Mutating a minibinder against a Calditrichota ABC transporter ATPase

Target ATPase: MLDAFSDNARMWAYGFDVRLNPNQFQIVKEHLDAFCQNWQVHGKPVRGAWEMIENQIVMLVTDDDVSGCSIDSSVAVFKELKMTYGLNALDPNLVFFRSKRGIEAVSRPEFQVLVAAGEIDDDTIVFDMTCIRLGDARQGKFERPFKESWHANAFSMKTV

Starting minibinder: MAFRFRRLSEERKRRLFRAFYRYLEREEERYRRLGLEFDYELNGLYSLFRGKDERSFRIFSKFFENHDEDSPAYQALRRVYRRLQ

Predicted complex (target, then binder):
């Protein structure tokens, strides 16, 4: 995963609310390629790259130190994708997980129902979209078992 | 006689599922008209069951087979069941 970048590389995860078809993927690719090619922080070029997971989740990285200053500079490309093409990767209420059908995106109330129904169990792979270091992602802290994730503290297998 | 979802036949669970989805539709509309937030679990159930397909029924079944019988969702299911009798 993004082999040219160190473990200390800053990472952002953006998840689309639907799996992209080939045409939608091409639109996203064109915008992300252009963004990475022209990426600047404080007027200085930064080295960045992106990778798509199963046509739904983008990992964006840079090995230049951008912490605290331009964390949201990448948000602009996703705002354009949403506003112009209806391709939404900016919904904070979505939870992403792996099922036998691939990556699924559901709202938090939907995820709670799935947890309570046993569709999500301790070993279900969930995505920690708050992961900020590529090294952590490489060590299994981006895609991780439900029981090891923040989701296990936020969602109850016993409903109320 | 105490209602217990897990004791129902599959045929009766399917009938209950269809009736319960109609109940969710009516309640979502009522809450929306009143400007009220729909119950968290009921909202999740309503959203997941839009397709009314076999997956929706399977999730419905698994959710209620082990669900807290004192929860608002289970209480609603019990009320729908009684209306079918």
């Amino acid at each position: 995963m993004l082999d040219a970048f160190s473990d200390n590389a800053r990472m952002w995860a953006y998840g689309f609310d639907v799996r992209l078809n080939p045409n939608q993927f091409q639109i996203v690719k064109e915008h992300l390629d252009a963004f990475c090619q022209n990426w600047q922080v404080h007027g200085k070029p930064v080295r960045g790259a992106w990778e798509m997971i199963e046509n739904q989740i983008v990992m964006l990285v840079t090995d230049d130190d951008v912490s605290g200053c331009s964390i949201d500079s990448s948000v602009a490309v996703f705002k354009e994708l949403k506003m112009t093409y209806g391709l939404n990767a900016l919904d904070p209420n979505l939870v992403f997980f792996r099922s036998k059908r691939g990556i699924e995106a559901v709202s938090r109330p939907e995820f709670q129902v799935l947890v309570a129904a046993g569709e999500i169990d301790d070993d279900t792979i969930v995505f920690d979209m708050t992961c900020i270091r590529l090294g952590d992602a490489r060590q299994g802290k981006f895609e991780r078992p439900f029981k090891e994730s923040w989701h296990a503290n936020a969602f109850s297998m016993k409903t109320v | 006689m105490a209602f217990r979802f897990r004791r129902l036949s599959e045929e009766r669970k399917r009938r209950l599922f269809r009736a319960f989805y109609r109940y969710l539709e009516r309640e979502e509309e009522r809450y929306r008209r009143l400007g009220l937030e729909f119950d968290y679990e009921l909202n999740g159930l309503y959203s997941l069951f839009r397709g009314k397909d076999e997956r929706s029924f399977r999730i419905f079944s698994k959710f209620f087979e082990n669900h807290d019988e004192d929860s608002p969702a289970y209480q609603a299911l019990r009320r729908v069941y009684r209306r079918l009798q």

The site centred on a target helix running from R108 to A117. It offered a nonpolar patch (P109, V113, L114, A116, A117), with charged R101, E104, E110 and E119 nearby. The binder met it with Y40, L45, S47 and L48 from helix 2, and R55, R58, I59, K62 and F63 from helix 3. The binder had 85 residues, so every residue numbered above 100 here is the target's.

All structures and outcomes came from computational prediction, with nothing measured in a lab. Each design was made from, and compared with, the running best, initially the starting sequence.

1. Mutating L to I at position 48, R to K at 55 and R to A at 58 gave a design that scored far below the running best. L48 had rested against E110, V113 and L114, while R55 and R58 formed salt bridges with E104 and E119, respectively. The variant could not be placed reliably. Altered packing and alanine's lack of charge were both plausible causes.

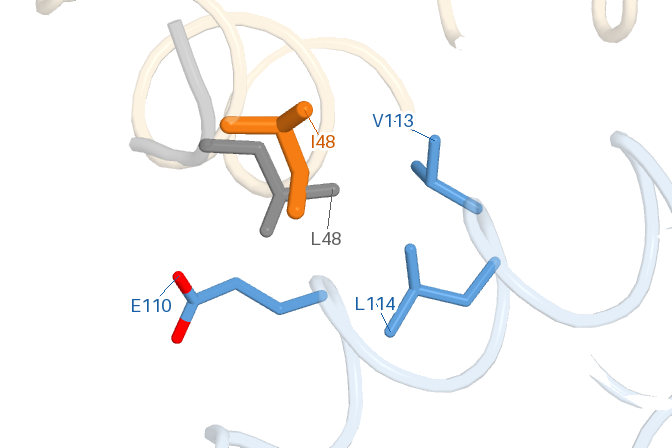
L to I at binder position 48, with the old side chain gray, the new one orange and target E110, V113 and L114 blue. Dashes in these pictures mark polar contacts in a single prediction; the text counts only contacts that most of the models share.

2. Together, L to A at position 45, K to F at 62 and H to S at 67 were expected to reduce affinity sharply. L45 had covered V113, K62 had touched A117 and paired with E119, and loop residue H67 had grazed A116. No dependable complex emerged, perhaps because alanine covered less surface and phenylalanine could not keep the salt bridge.

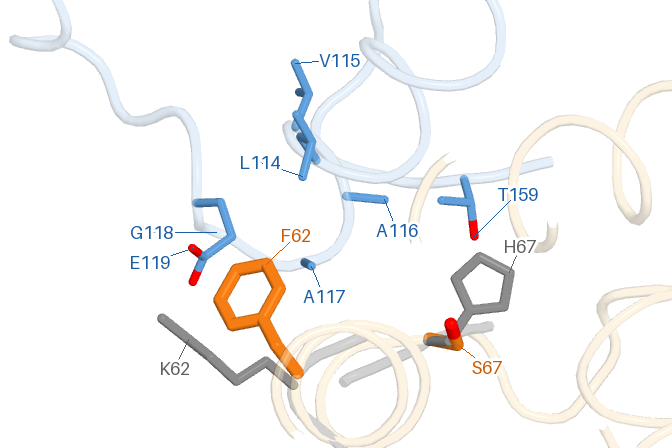
K to F at 62 and H to S at 67, overlaid on the earlier pose near target A116, A117 and E119.

3. The design with G to P at position 44, R to Q at 58 and K to N at 62 scored far below the running best. Its placement was uncertain. Both positive partners of E119 were gone, and proline may have distorted helix 2 where G44 had skimmed P109, E110 and V113.

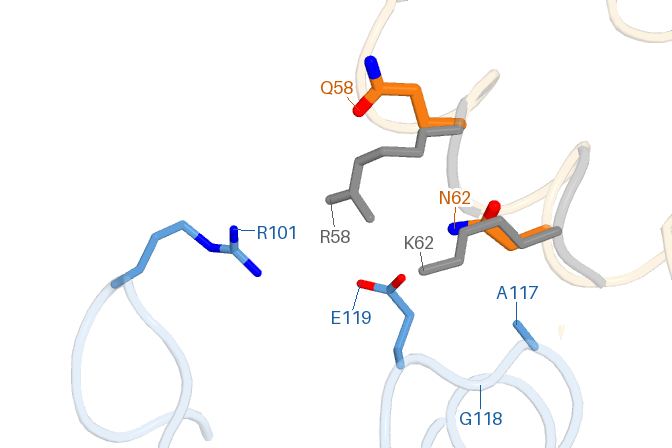
K to N at 62 and R to Q at 58, on the earlier pose beside target R101, A117 and E119.

4. Combining N to E at position 43, R to Y at 58 and H to F at 67 was expected to reduce affinity greatly. N43 and H67 had only brushed P109 and A116, making the R58 bridge to E119 a natural suspect. Without a trustworthy structure or separate mutations, that remained a guess.

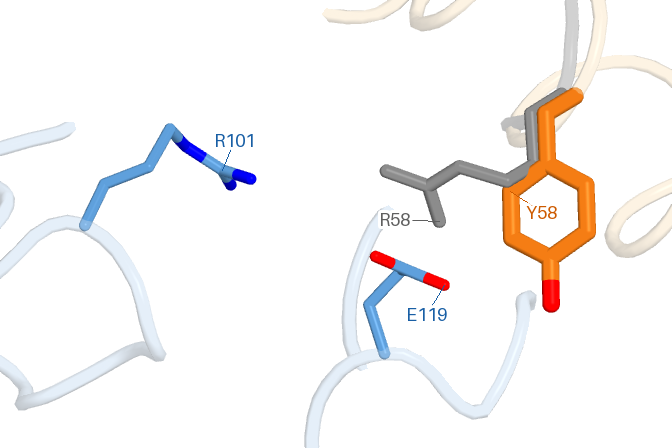
R to Y at 58, superimposed on the earlier pose with target R101 and E119.

5. With G to D at position 44, L to K at 45 and L to M at 48, the design scored far below the running best. All three original residues had faced V113. The new arrangement was unresolved, but putting charges against a nonpolar patch probably carried a cost, since they would have to shed water.

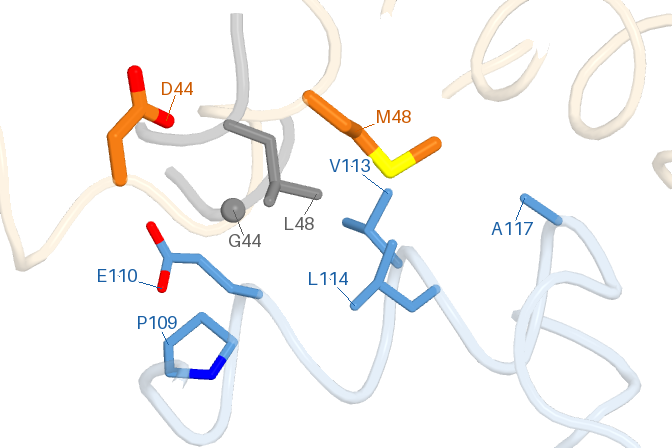
L to M at 48 and G to D at 44, on the earlier pose near target P109, E110, V113 and L114.

6. On its own, Y to E at position 40 was expected to reduce affinity severely. Tyrosine had hydrogen-bonded to the R108 backbone and lain against P109 and Q112. Glutamate kept only P109, and binder F63 lost A117. This suggested that a shorter, charged side chain could not reproduce tyrosine's fit.

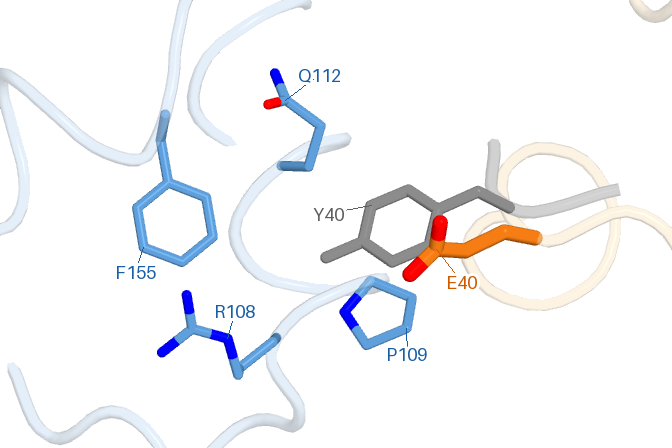
Y to E at 40, with target R108, P109, Q112 and F155.

7. Changing P to I at position 72 scored far below the running best. Neither residue made lasting target contact from this spot in helix 4, yet the binder shifted, separating R58 from E119 and R101, and F63 from A117. Proline may have mattered indirectly, by shaping the binder.

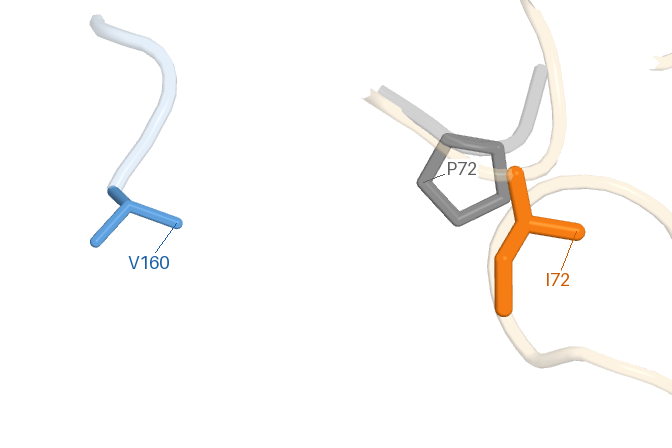
P to I at 72, with target V160.

8. The mutations E to Q at position 41, R to L at 55 and K to F at 62 were expected to reduce affinity steeply. No convincing binding mode was found. E41 had only grazed V113, so removing the charges that paired with E104 and E119 seemed the likelier explanation.

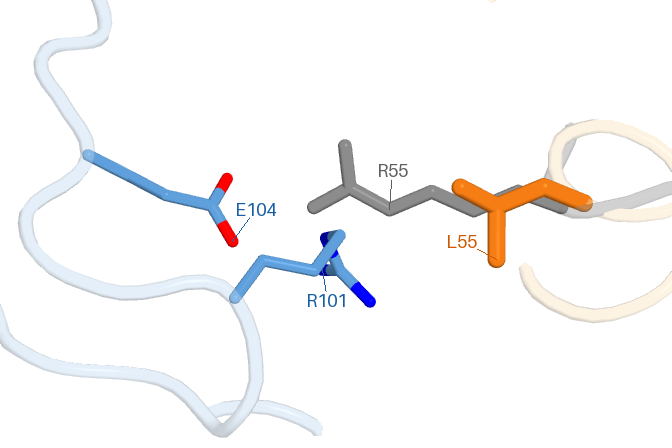
R to L at 55, laid over the earlier pose beside target R101 and E104.

9. A single mutation, S to R at position 47, scored about level with the running best and was not kept. Serine had hydrogen-bonded to E110, whereas arginine simply leaned on it, with no salt bridge despite the opposite charges. F63 also lost A117. Apparently neither lost contact was essential.

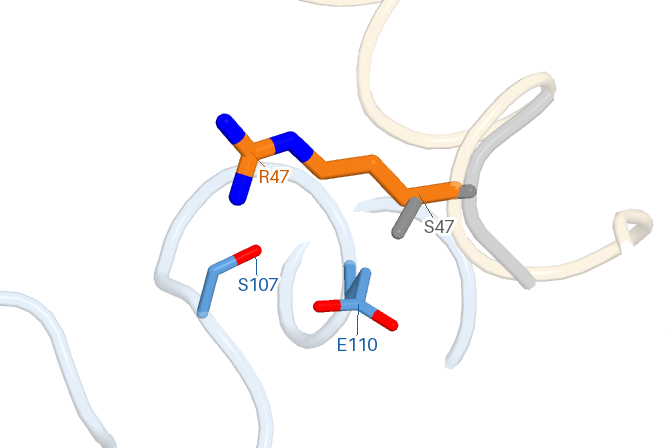
S to R at 47, with target S107 and E110.

10. Pairing S to T at position 47 with R to K at 55 and P to A at 72 scored far below the running best. The complex was too uncertain to show what became of the E110 and E104 contacts. Lysine's shorter reach could have mattered, as could losing the proline, given design 7.

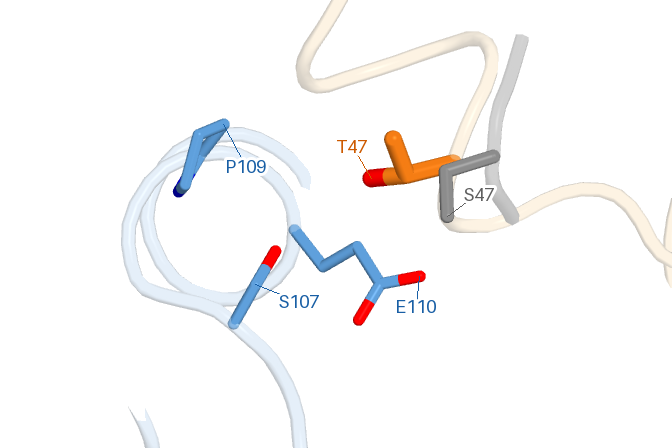
S to T at 47, on the earlier pose near target S107, P109 and E110.

11. Mutating Y to Q at position 40, R to L at 55 and I to L at 59 was expected to reduce affinity substantially. This removed the ring beside P109 and the charge facing E104, and reshaped the side chain against L114 and E119. The binder had no reliable placement, and the effects could not be separated.

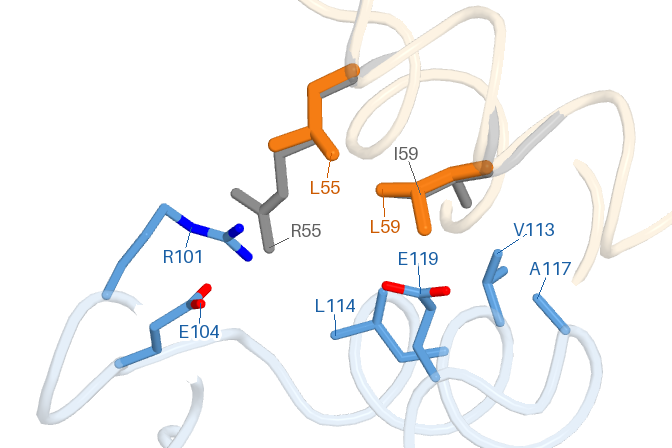
I to L at 59 and R to L at 55, overlaid on the earlier pose with target R101, E104, L114 and E119.

12. For N to R at position 66, predicted affinity was essentially unchanged, and the mutation was dropped. Asparagine had made no steady contact, while arginine hydrogen-bonded to the A116 backbone and touched A117. F63 lost A117 at the same time, so the gain may have been only a trade.

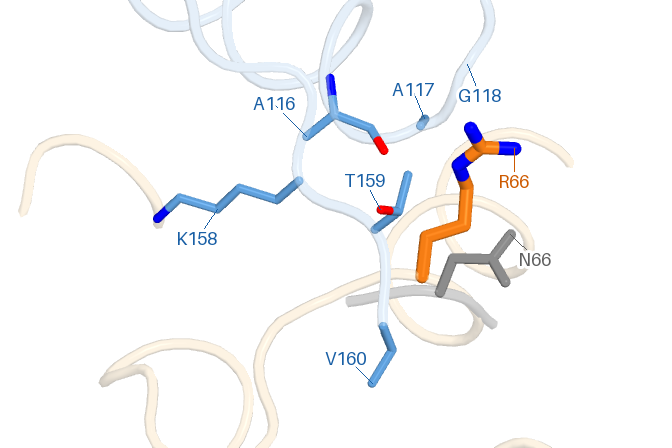
N to R at 66, with target A116, A117 and K158 to V160.

13. The design carrying K to R at position 13, S to R at 47 and A to P at 73 scored above the running best and replaced it. R47 again lay against E110 without serine's hydrogen bond, and positions 13 (helix 1) and 73 (helix 4) had no stable target contact before or after. E41 gained packing and a hydrogen bond with Q112, while Y40 lost its backbone hydrogen bond and F63 lost A117. Since R47 alone had been neutral, the benefit presumably involved one or both of the other mutations.

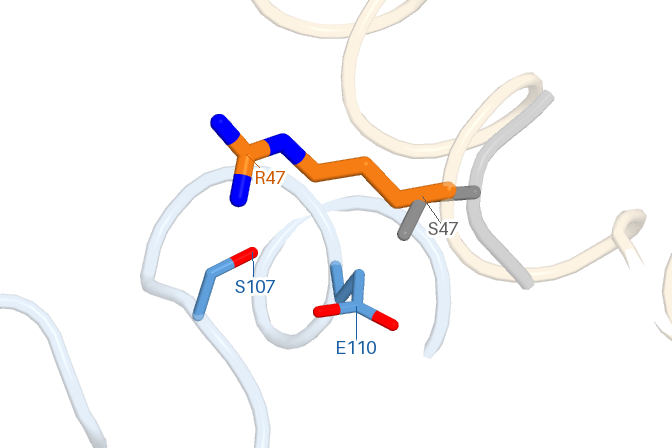
S to R at 47, shown beside target S107 and E110.

14. On that background, Y to F at position 40, L to M at 48 and R to E at 55 were expected to reduce affinity heavily. Y40 had nestled against R108, P109 and Q112, and L48 against E110, V113 and L114. The new contacts could not be established, though E55 might have repelled E104, arginine's former partner.

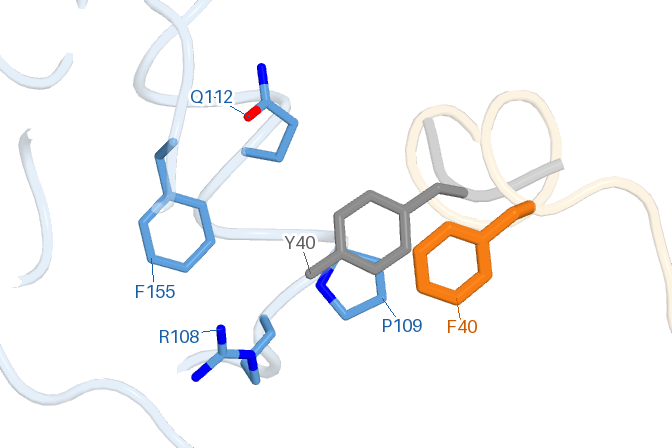
Y to F at 40, on the earlier pose with target R108, P109, Q112 and F155.

15. Introducing Y to W at position 40, I to F at 59 and S to E at 71 scored far below the running best. No credible pose resulted. Larger side chains may have crowded P109 and L114, although an indirect effect from loop position 71, previously without steady target contact, was also possible.

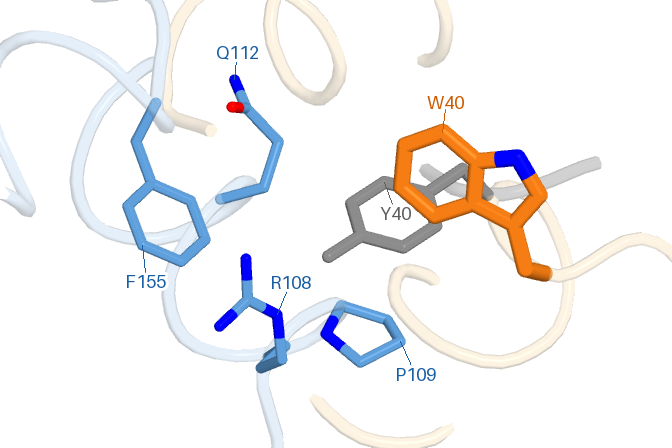
Y to W at 40, superimposed on the earlier pose near target R108, P109 and Q112.

16. The mutation F to L at position 49 was expected to enhance affinity and joined the running best. Neither side chain consistently touched the target, so contacts did not explain the gain. Leucine may have changed how helix 2 sat within the binder.

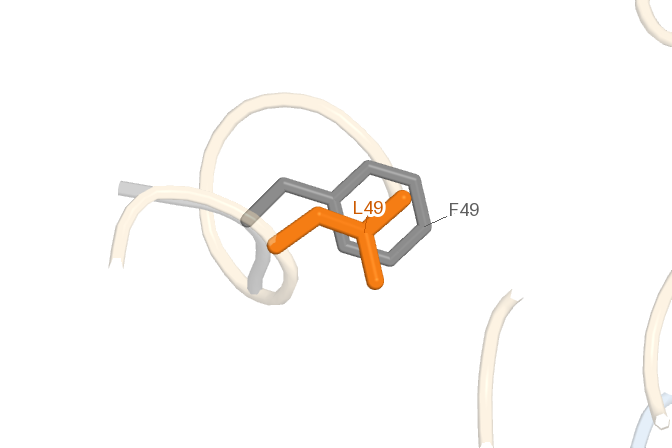
F to L at 49, with no target residue near enough to draw.

17. With Y to E at position 40, N to R at 66 and H to Q at 67, the design scored below the running best. E40 retained only a glancing contact with P109, and E41 lost Q112. R66 reached A117, whereas N66 had brushed K158 to V160, and Q67 exchanged histidine's packing on K158 for a faint touch on T159. Design 6 pointed to the missing tyrosine as a likely contributor.

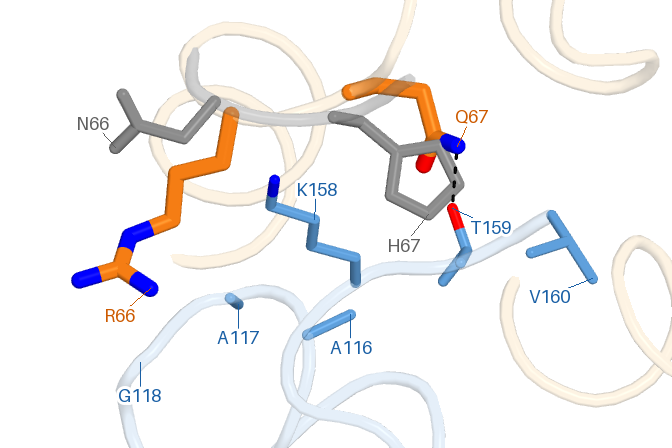
N to R at 66 and H to Q at 67, with target A116, A117, K158 and T159.

Design 16 was the best overall and scored far above the start, with a confidently predicted interface. It carried K to R at position 13, S to R at 47, F to L at 49 and A to P at 73.

Final sequence: MAFRFRRLSEERRRRLFRAFYRYLEREEERYRRLGLEFDYELNGLYRLLRGKDERSFRIFSKFFENHDEDSPPYQALRRVYRRLQ

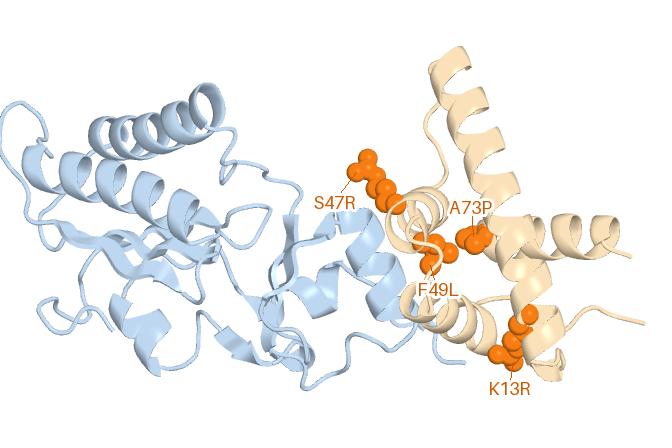
The final complex, with the target pale blue, the binder pale orange and side chains differing from the start as orange spheres.

The predictions favored a nonpolar binder face, with L45, L48, I59 and F63 covering target V113, L114 and A116. Beside it, they favored tyrosine at 40 against R108, P109 and Q112, and the best design also had E41 hydrogen-bonded to Q112 and H67 against K158. Positive side chains suited the acidic rim, with R55 pairing with E104, and R58 and K62 with E119. Position 47 accepted serine or arginine. The evidence for the nonpolar face and salt bridges was less direct, since those residues were only mutated in combinations.

Away from the interface, the predictions favored leucine at 49, proline at 72, and R13 and P73 as a package with R47. They argued most clearly against glutamate at 40 and isoleucine at 72, and more tentatively against removing the rim's positive partners or adding charge or bulk to the nonpolar face.